# Minibinder design against an actinomycete transcriptional regulatory protein

The binder covers a stretch of the target's first helix, parts of neighboring helices, and two loops, one rich in proline. The target is a transcriptional regulatory protein from Actinomycetes, and the binder is a helical protein of 81 residues. All structures and effects on binding described here are computed, and none has been tested experimentally.

Target sequence: MAESATPGRRRGTELEHAIYVATLDELAANGYGRLTMDGIATRAGTGKAALYRRWPGKQPLVLDALRYALPPLPEPNPEHSTRDNLAGALGAFNDVLSGRTLIPGIEFIVDMLHEPELRAMFAERIITPRLERIEAILRAGVHSGEFGPEIVHPLAARTGPALILQSFLLTGEPPSPREIDLIIDTVLHRTAM

Starting binder: MEEVIKEIEEFIEKYEETGELDIEKLQKFSKKFRKSLSPEEKKLLKSVDSMLAYMSRSGFKEYLVRILYALLFYLKKKVNE

Predicted complex (target, then binder):
């Protein structure tokens, strides 16, 4: 049974990819305030009508482009240590800030945080699920007996991401592997020792 | 440039026809063309390298193809100048 794409669907797929990439590229170049549907269409090599068939305005298009741009959240591996799963989650966050994904990097994120509507959508739809993943990793470590319950508290899930972000803002560089290890030690050092 | 675009298109076409990506060819592609790319395109190649480390995990093939489409987007704009 062949489930190959139809010719029309393949051409539509390439255009859809181009629209998302153009949206991210336009955002990185001009910021959200100056972003227009016309500018996105021009950069994507298409007309406004193609955009408006799917998105009534720039806000839903930007949200879809952001979701498109983020790699999937890898599932924690229950056969890995809590430390290893945490390193994976923090490494994924570091990749985004460093521009090693379709998200262009820290400057793009900072620009979005200056736009209240984008900040709210980014926090709710993108950041919160990632913090919940980190919390689940920590809770699994408590459930398995690897760590005590004290590693789960209101600041625990966001401590790692916050320190990575601060390191980048202060130095202009992603944290080193040694710095990542120290961040993990900080998050996990709240055990009974 | 046209050679790089053609190779990217072949990866995408094979994926869309079969659902498969040839990991070894992608690794060779990444190494072969890194020197000829702009800083933005090099960042995307580093994303390919990063995602290849996760290829045994579900969902990452589709994301890797999105990176290839992004590379294609930038390269085609340069050729059309």
């Amino acid at each position: 049974m062949a489930e190959s794409a139809t010719p029309g669907r393949r051409r539509g797929t390439e255009l859809e990819h181009a629209i998302y990439v153009a949206t991210l590229d336009e955002l990185a170049a001009n910021g959200y305030g100056r972003l227009t549907m016309d500018g996105i269409a021009t950069r994507a090599g298409t007309g406004k009508a193609a955009l408006y068939r799917r998105w009534p305005g720039k806000q839903p298009l930007v949200l879809d482009a952001l979701r498109y741009a983020l790699p999937p959240l890898p599932e924690p591996n229950p056969e890995h240590s809590t430390r290893d799963n945490l390193a994976g989650a923090l490494g994924a966050f570091n990749d985004v800030l460093s521009g090693r994904t379709l998200i262009p990097g820290i400057e793009f994120i900072v620009d979005m945080l200056h736009e209240p509507e984008l900040r709210a959508m980014f926090a709710e739809r993108i950041i919160t699920p990632r913090l919940e993943r980190i919390e689940a990793i920590l809770r699994a470590g408590v459930h398995s007996g690897e760590f005590g319950p004290e590693i789960v508290h209101p600041l625990a899930a966001r401590t790692g991401p916050a320190l990575i972000l601060q390191s980048f803002l202060l130095t202009g560089e992603p944290p080193s592997p040694r710095e990542i290890d120290l961040i993990i030690d900080t998050v996990l050092h709240r055990t009974a020792m | 440039m046209e050679e790089v675009i053609k190779e990217i298109e072949e990866f995408i076409e094979k994926y869309e026809e079969t659902g498969e990506l040839d990991i070894e060819k992608l690794q060779k592609f990444s190494k072969k063309f890194r020197k000829s790319l702009s800083p933005e395109e090099k960042k995307l190649l580093k994303s390919v390298d990063s995602m290849l480390a996760y290829m045994s995990r579900s969902g990452f093939k589709e994301y890797l193809v999105r990176i290839l489409y992004a590379l294609l987007f930038y390269l085609k704009k340069k050729v059309n100048e």

Each round mutates the reference, meaning the best design so far, and is compared with it. Mutations always refer to the binder.

Round 1. R66H/I67T changes two residues in helix 4. Arg66 lies against target Tyr68 and hydrogen-bonds to its backbone, while Ile67 rests on target Leu102. With these mutations, predicted binding drops sharply, and the starting design remains the reference. The variant cannot be placed reliably on the target, so its contacts are unknown. Histidine lacks arginine's reach and threonine offers less nonpolar surface than isoleucine, and either could matter.

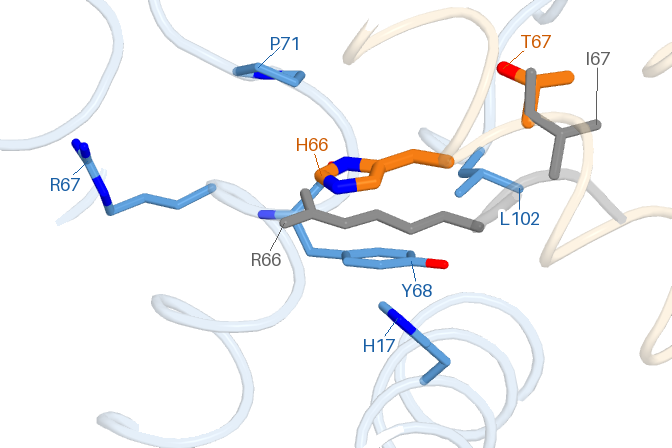
R66H/I67T near target Tyr68 and Leu102, with old side chains in gray, new ones in orange and target residues in blue. In every panel, a dashed line is a polar contact in that particular model; the text follows the consensus of the predictions, so the two can differ.

Round 2. In K43L/A70S, Lys43 in helix 3 only grazes target Gly99 and Pro104, and Ala70 in helix 4 sits against target Val21. The pair leaves predicted affinity about the same and is not kept. Leu43 settles against Gly99, while the more polar Ser70 only brushes target Val21 and Leu102. A small gain and a small loss may cancel, or neither may matter much.

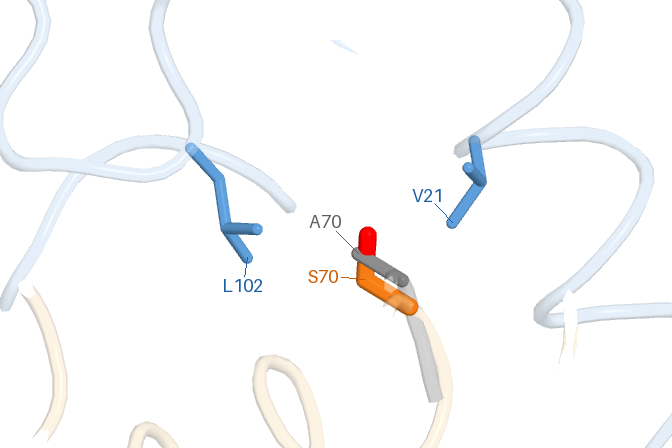
A70S beside target Val21 and Leu102.

Round 3. E13L/G59Q alters Glu13 in helix 1, at the fringe of target Arg10, and loop residue Gly59, which just reaches target Pro72. Modeled binding is judged equivalent, and the reference stands. Leu13 remains peripheral, and Gln59 lies against Pro72. Binder Ser47 loses its hydrogen bond to the backbone of target Thr101, which may offset the added packing.

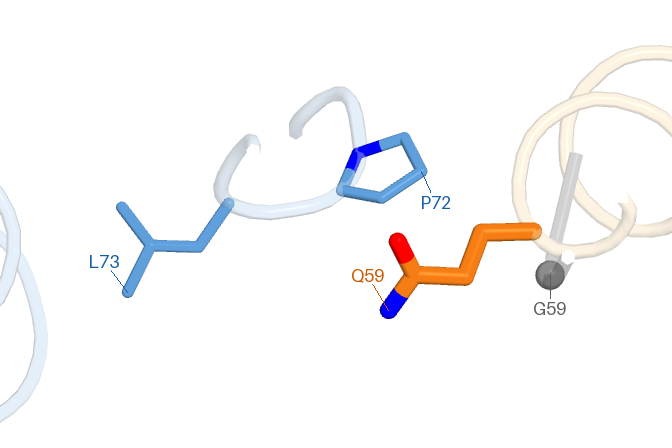
G59Q beside target Pro72 and Leu73.

Round 4. K43L/R57Y combines the leucine in place of Lys43, near target Gly99 and Pro104, with a change at loop residue Arg57, which skims target Pro74 and His80. Binding is expected to increase, and this variant becomes the reference. Leu43 again meets Gly99, and Tyr57 lies against target Pro74 and Glu75. Binder Tyr54 and Phe60 now reach Pro74 too. Aromatic rings stack well on proline, and K43L brought no gain in round 2, so Tyr57 is the likelier cause, though it is not tested alone.

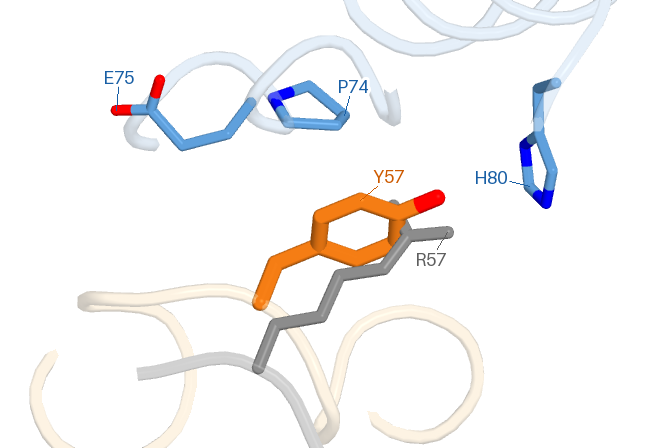
R57Y with target Pro74, Glu75 and His80.

Round 5. L43R/S50T changes helix 3, where Leu43 contacts target Gly99 and Ser50 hydrogen-bonds to target Arg100. The predicted effect on affinity is beneficial, and both mutations join Tyr57 in the new reference. Arg43 hydrogen-bonds to the backbone of target Gly99, Thr101 and Ile103, and lies along Gly99 and Pro104. Thr50 trades the serine's hydrogen bond for packing against target Asp95 and Arg100. Arginine can donate to several backbone carbonyls at once, which plausibly suits this loop, but the two contributions cannot be separated.

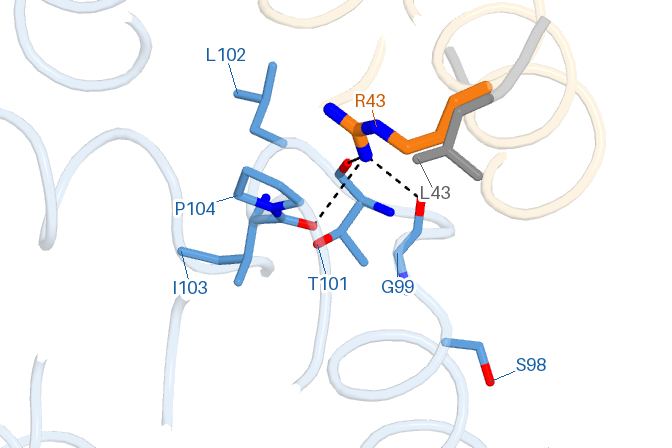
L43R at the target loop containing Gly99, Thr101, Ile103 and Pro104.

Round 6. V48I/R66K replaces Val48 in helix 3, which has no lasting target contact, and Arg66, the partner of target Tyr68. Predicted binding stays put, so neither is adopted. Ile48 also stays clear of the target. Lys66 preserves the packing and backbone hydrogen bond with Tyr68 and adds contact with target Leu102, suggesting that another long, positively charged donor can serve here.

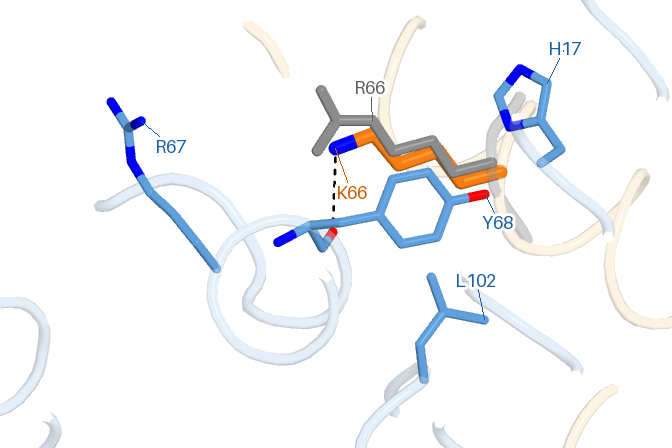
R66K with target Tyr68 and Leu102.

Round 7. Y69F/F73Y exchanges aromatics in helix 4. Tyr69 rests on target Glu14 and His17, and Phe73 covers target Ala18, Val21, Ala22 and Arg43. Modeled affinity is conserved, and the reference is unchanged. Phe69 keeps the same partners, so the hydroxyl appears dispensable. Tyr73 retains Val21 and Ala22 and hydrogen-bonds to target Asp25, but gives up Ala18 and Arg43, perhaps an even trade.

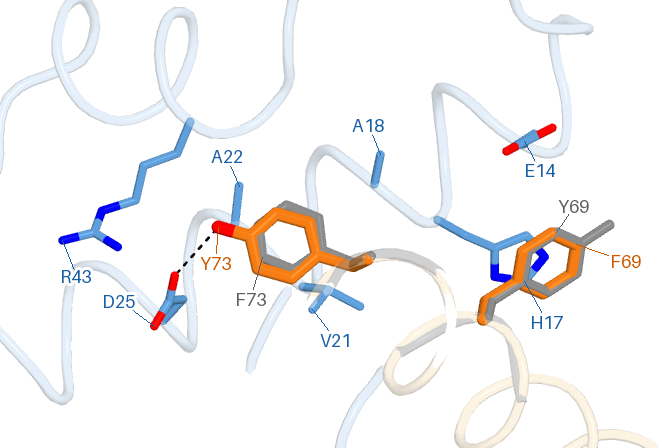
Y69F/F73Y facing target Glu14, His17, Val21, Ala22 and Asp25.

Round 8. S47V/R66K pairs the substitution of Arg66, at target Tyr68, with one at Ser47 in helix 3, which nestles against target Arg100 and Thr101 and hydrogen-bonds to their backbone. Predicted binding is judged worse, and the variant is dropped. Lys66 holds on to Tyr68. Val47 still touches the loop but has no hydroxyl to bond with it, and binder Arg43, Thr50 and Tyr63 lose some packing. Since R66K was tolerated in round 6, the missing hydroxyl is the probable cause.

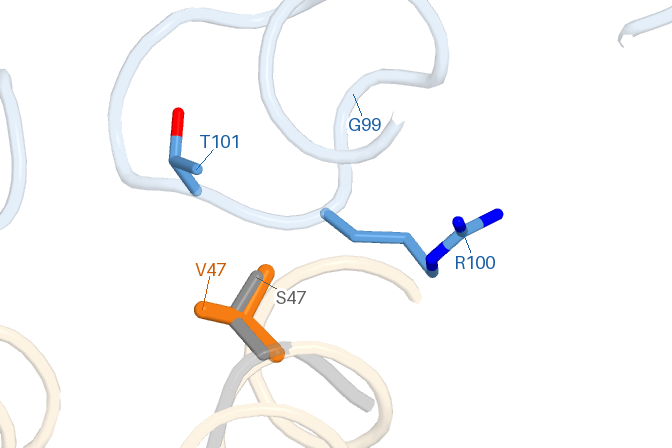
S47V against target Gly99, Arg100 and Thr101.

Round 9. Y54I/K76Y replaces Tyr54 in helix 3, which lies on target Pro74 and hydrogen-bonds to target Asp95, and Lys76 in helix 4, which forms a salt bridge with target Glu14. Binding is expected to decrease greatly, so the reference stays. Ile54 hardly reaches Asp95, Tyr76 finds no stable partner, and binder Phe60 leaves Pro74. Losing polar anchors at widely separated sites, along with proline packing, could explain the size of the drop.

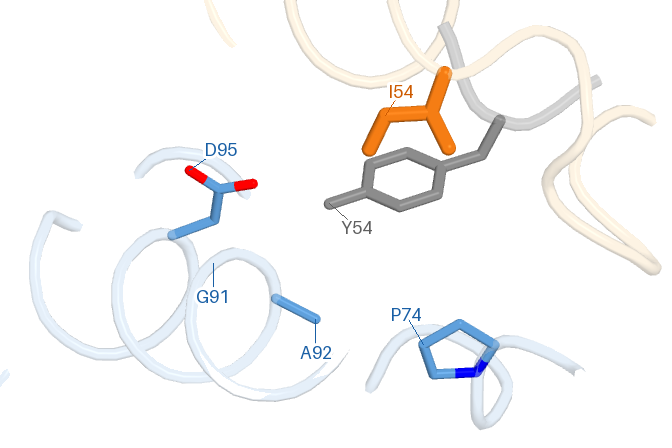
Y54I near target Pro74 and Asp95.

Round 10. In L44V/Y63L, Leu44 in helix 3 lightly touches target Thr101 and Leu102. Tyr63 in helix 4 sits among target Ala69 through Pro72, Thr101 and Leu102, and hydrogen-bonds to the backbone of Ala69 and Leu102. The predicted effect is strongly detrimental, and the pair is discarded. Val44 loses touch with the target, and Leu63 keeps only packing on Leu70, Pro71 and Thr101. The binder shifts, and its Arg43 loses the bonds to target Gly99 and Thr101. Leucine presumably cannot bridge the two loops as tyrosine does, though Val44 may contribute.

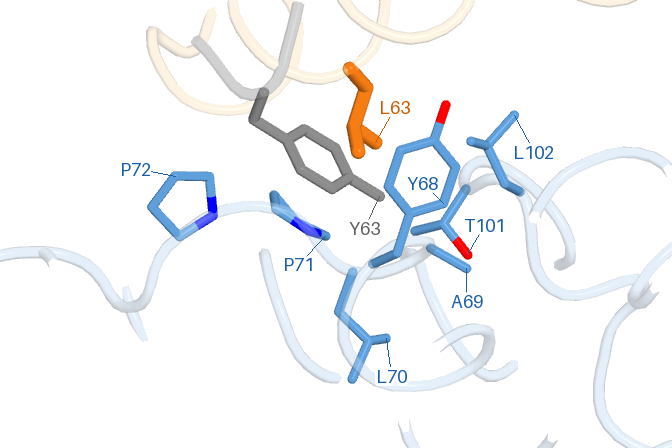
Y63L among target Ala69, Leu70, Pro71, Pro72, Thr101 and Leu102.

Round 11. L44E/F60M alters Leu44, at the edge of target Thr101 and Leu102, and Phe60 in helix 4, which covers target Pro72 and Pro74. Predicted binding goes down steeply, and the reference is retained. No dependable binding mode emerges, so contacts cannot explain the result. A charge near Leu102 and the loss of a ring over the prolines are both possible causes.

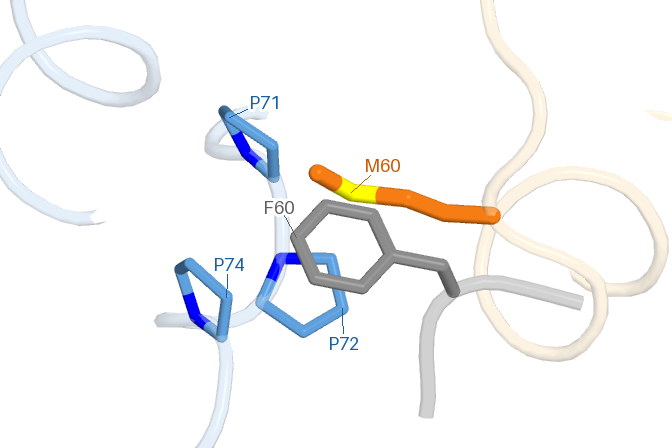
F60M near target Pro71, Pro72 and Pro74.

Round 12. S47Q/Y63F changes two backbone-binding residues: Ser47 at target Arg100 and Thr101, and Tyr63 at target Ala69 and Leu102. Modeled affinity is severely compromised, and neither mutation is kept. The longer Gln47 bonds to the backbone of target Gly99 and Thr101. Phe63 keeps most of the packing but makes no hydrogen bonds. Binder Tyr54 also separates from target Pro74 and Asp95. The tyrosine hydroxyl at 63 probably matters, although glutamine's bulk may also disturb the fit.

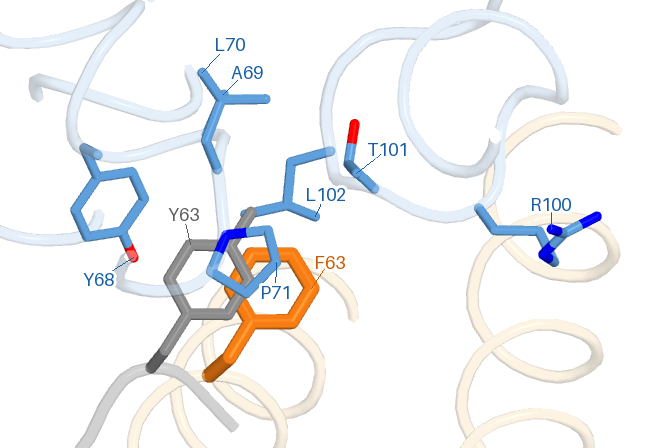
Y63F with target Ala69, Leu70, Pro71, Thr101 and Leu102.

Round 13. L44V/K77E involves two marginal contacts, Leu44 with target Thr101 and Leu102, and Lys77 in helix 4 with target Arg43. Computed binding is judged worse, and the reference holds. Glu77 forms a salt bridge with that arginine, but Val44 again falls short of the target, and binder Ser47 and Tyr63 lose some packing. Every variant replacing Leu44 has fared worse, so it may support its neighbors, though it is never changed alone.

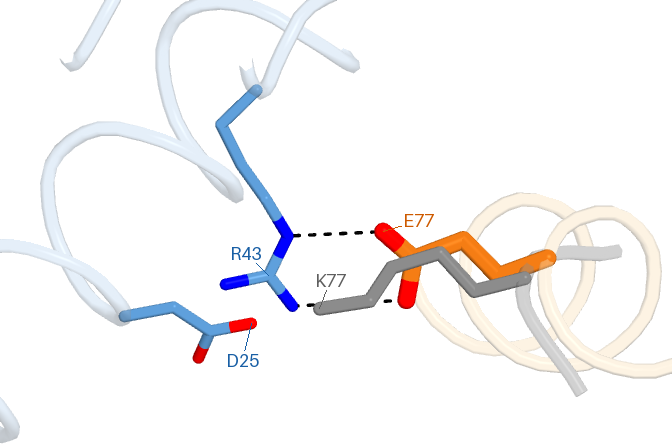
K77E near target Asp25 and Arg43.

Round 14. Y54H/K76Y replaces Tyr54, the partner of target Pro74 and Asp95, and Lys76, the partner of target Glu14. Binding is expected to decrease, and the variant is set aside. His54 only grazes Asp95, and Tyr76 again makes no lasting contact. The decline is milder than in round 9, which differs only at position 54. Histidine therefore seems less disruptive than isoleucine, possibly because binder Phe60 stays on Pro74.

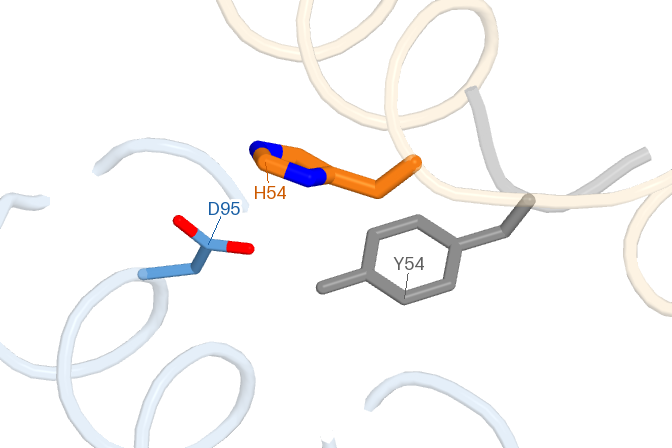
Y54H near target Asp95, with the old binder laid onto the new pose.

Round 15. E17K/Y54E changes Glu17 in helix 1, which has no persistent target contact, and Tyr54, again at target Pro74 and Asp95. The predicted effect is detrimental, so the reference remains. Lys17 stays off the interface. Glu54 puts a negative charge beside Asp95, and binder Phe60 loses Pro74. Repulsion may contribute, but all replacements at 54 share the loss of tyrosine's packing and hydrogen bond.

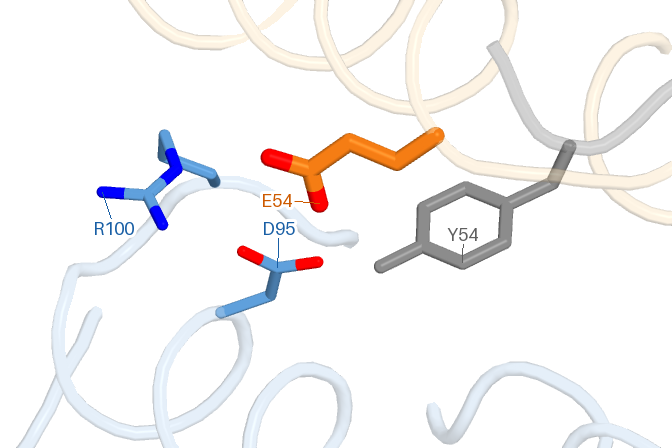
Y54E near target Asp95 and Arg100, with the old binder laid onto the new pose.

The best design is the reference from round 5, which carries K43R/S50T/R57Y relative to the start. It is predicted to bind far better than the starting binder, and its interface is modeled with confidence.

Final binder: MEEVIKEIEEFIEKYEETGELDIEKLQKFSKKFRKSLSPEEKRLLKSVDTMLAYMSYSGFKEYLVRILYALLFYLKKKVNE

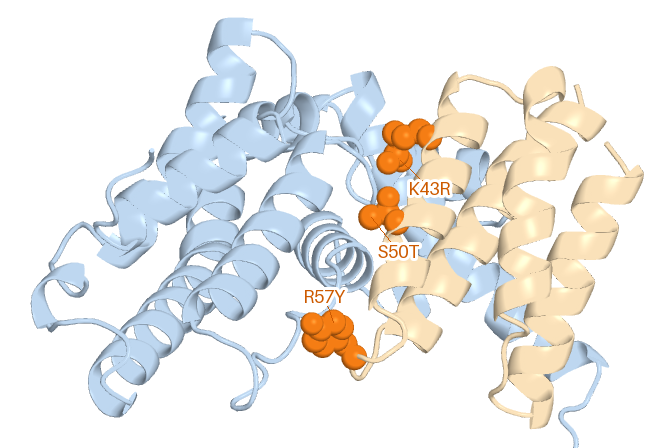
The final complex, with the target in pale blue, the binder in pale orange and side chains that differ from the start as orange spheres.

The predictions favor a binder that hydrogen-bonds to the target's loop backbone and covers its prolines with aromatic rings. For the target loop from Gly99 to Pro104, that means arginine at binder position 43 and a small hydroxyl side chain at 47, with Thr50 alongside. Binder Tyr63 links this loop to target Ala69. Binder Tyr54, Tyr57 and Phe60 cover the prolines, and Tyr54 also bonds to target Asp95.

Along binder helix 4, the models favor arginine or lysine at 66 for target Tyr68, and isoleucine at 67 for target Leu102. Phenylalanine or tyrosine suits positions 69 and 73 against the target's first helix, where binder Tyr74 and Lys76 pair with target Asp25 and Glu14.

The predictions disfavor removing the hydroxyls at binder positions 47, 54 or 63, placing an acid beside target Asp95, and replacing binder Leu44, Phe60 or Lys76. These cautions all rest on paired mutations, so the part played by each position remains an inference.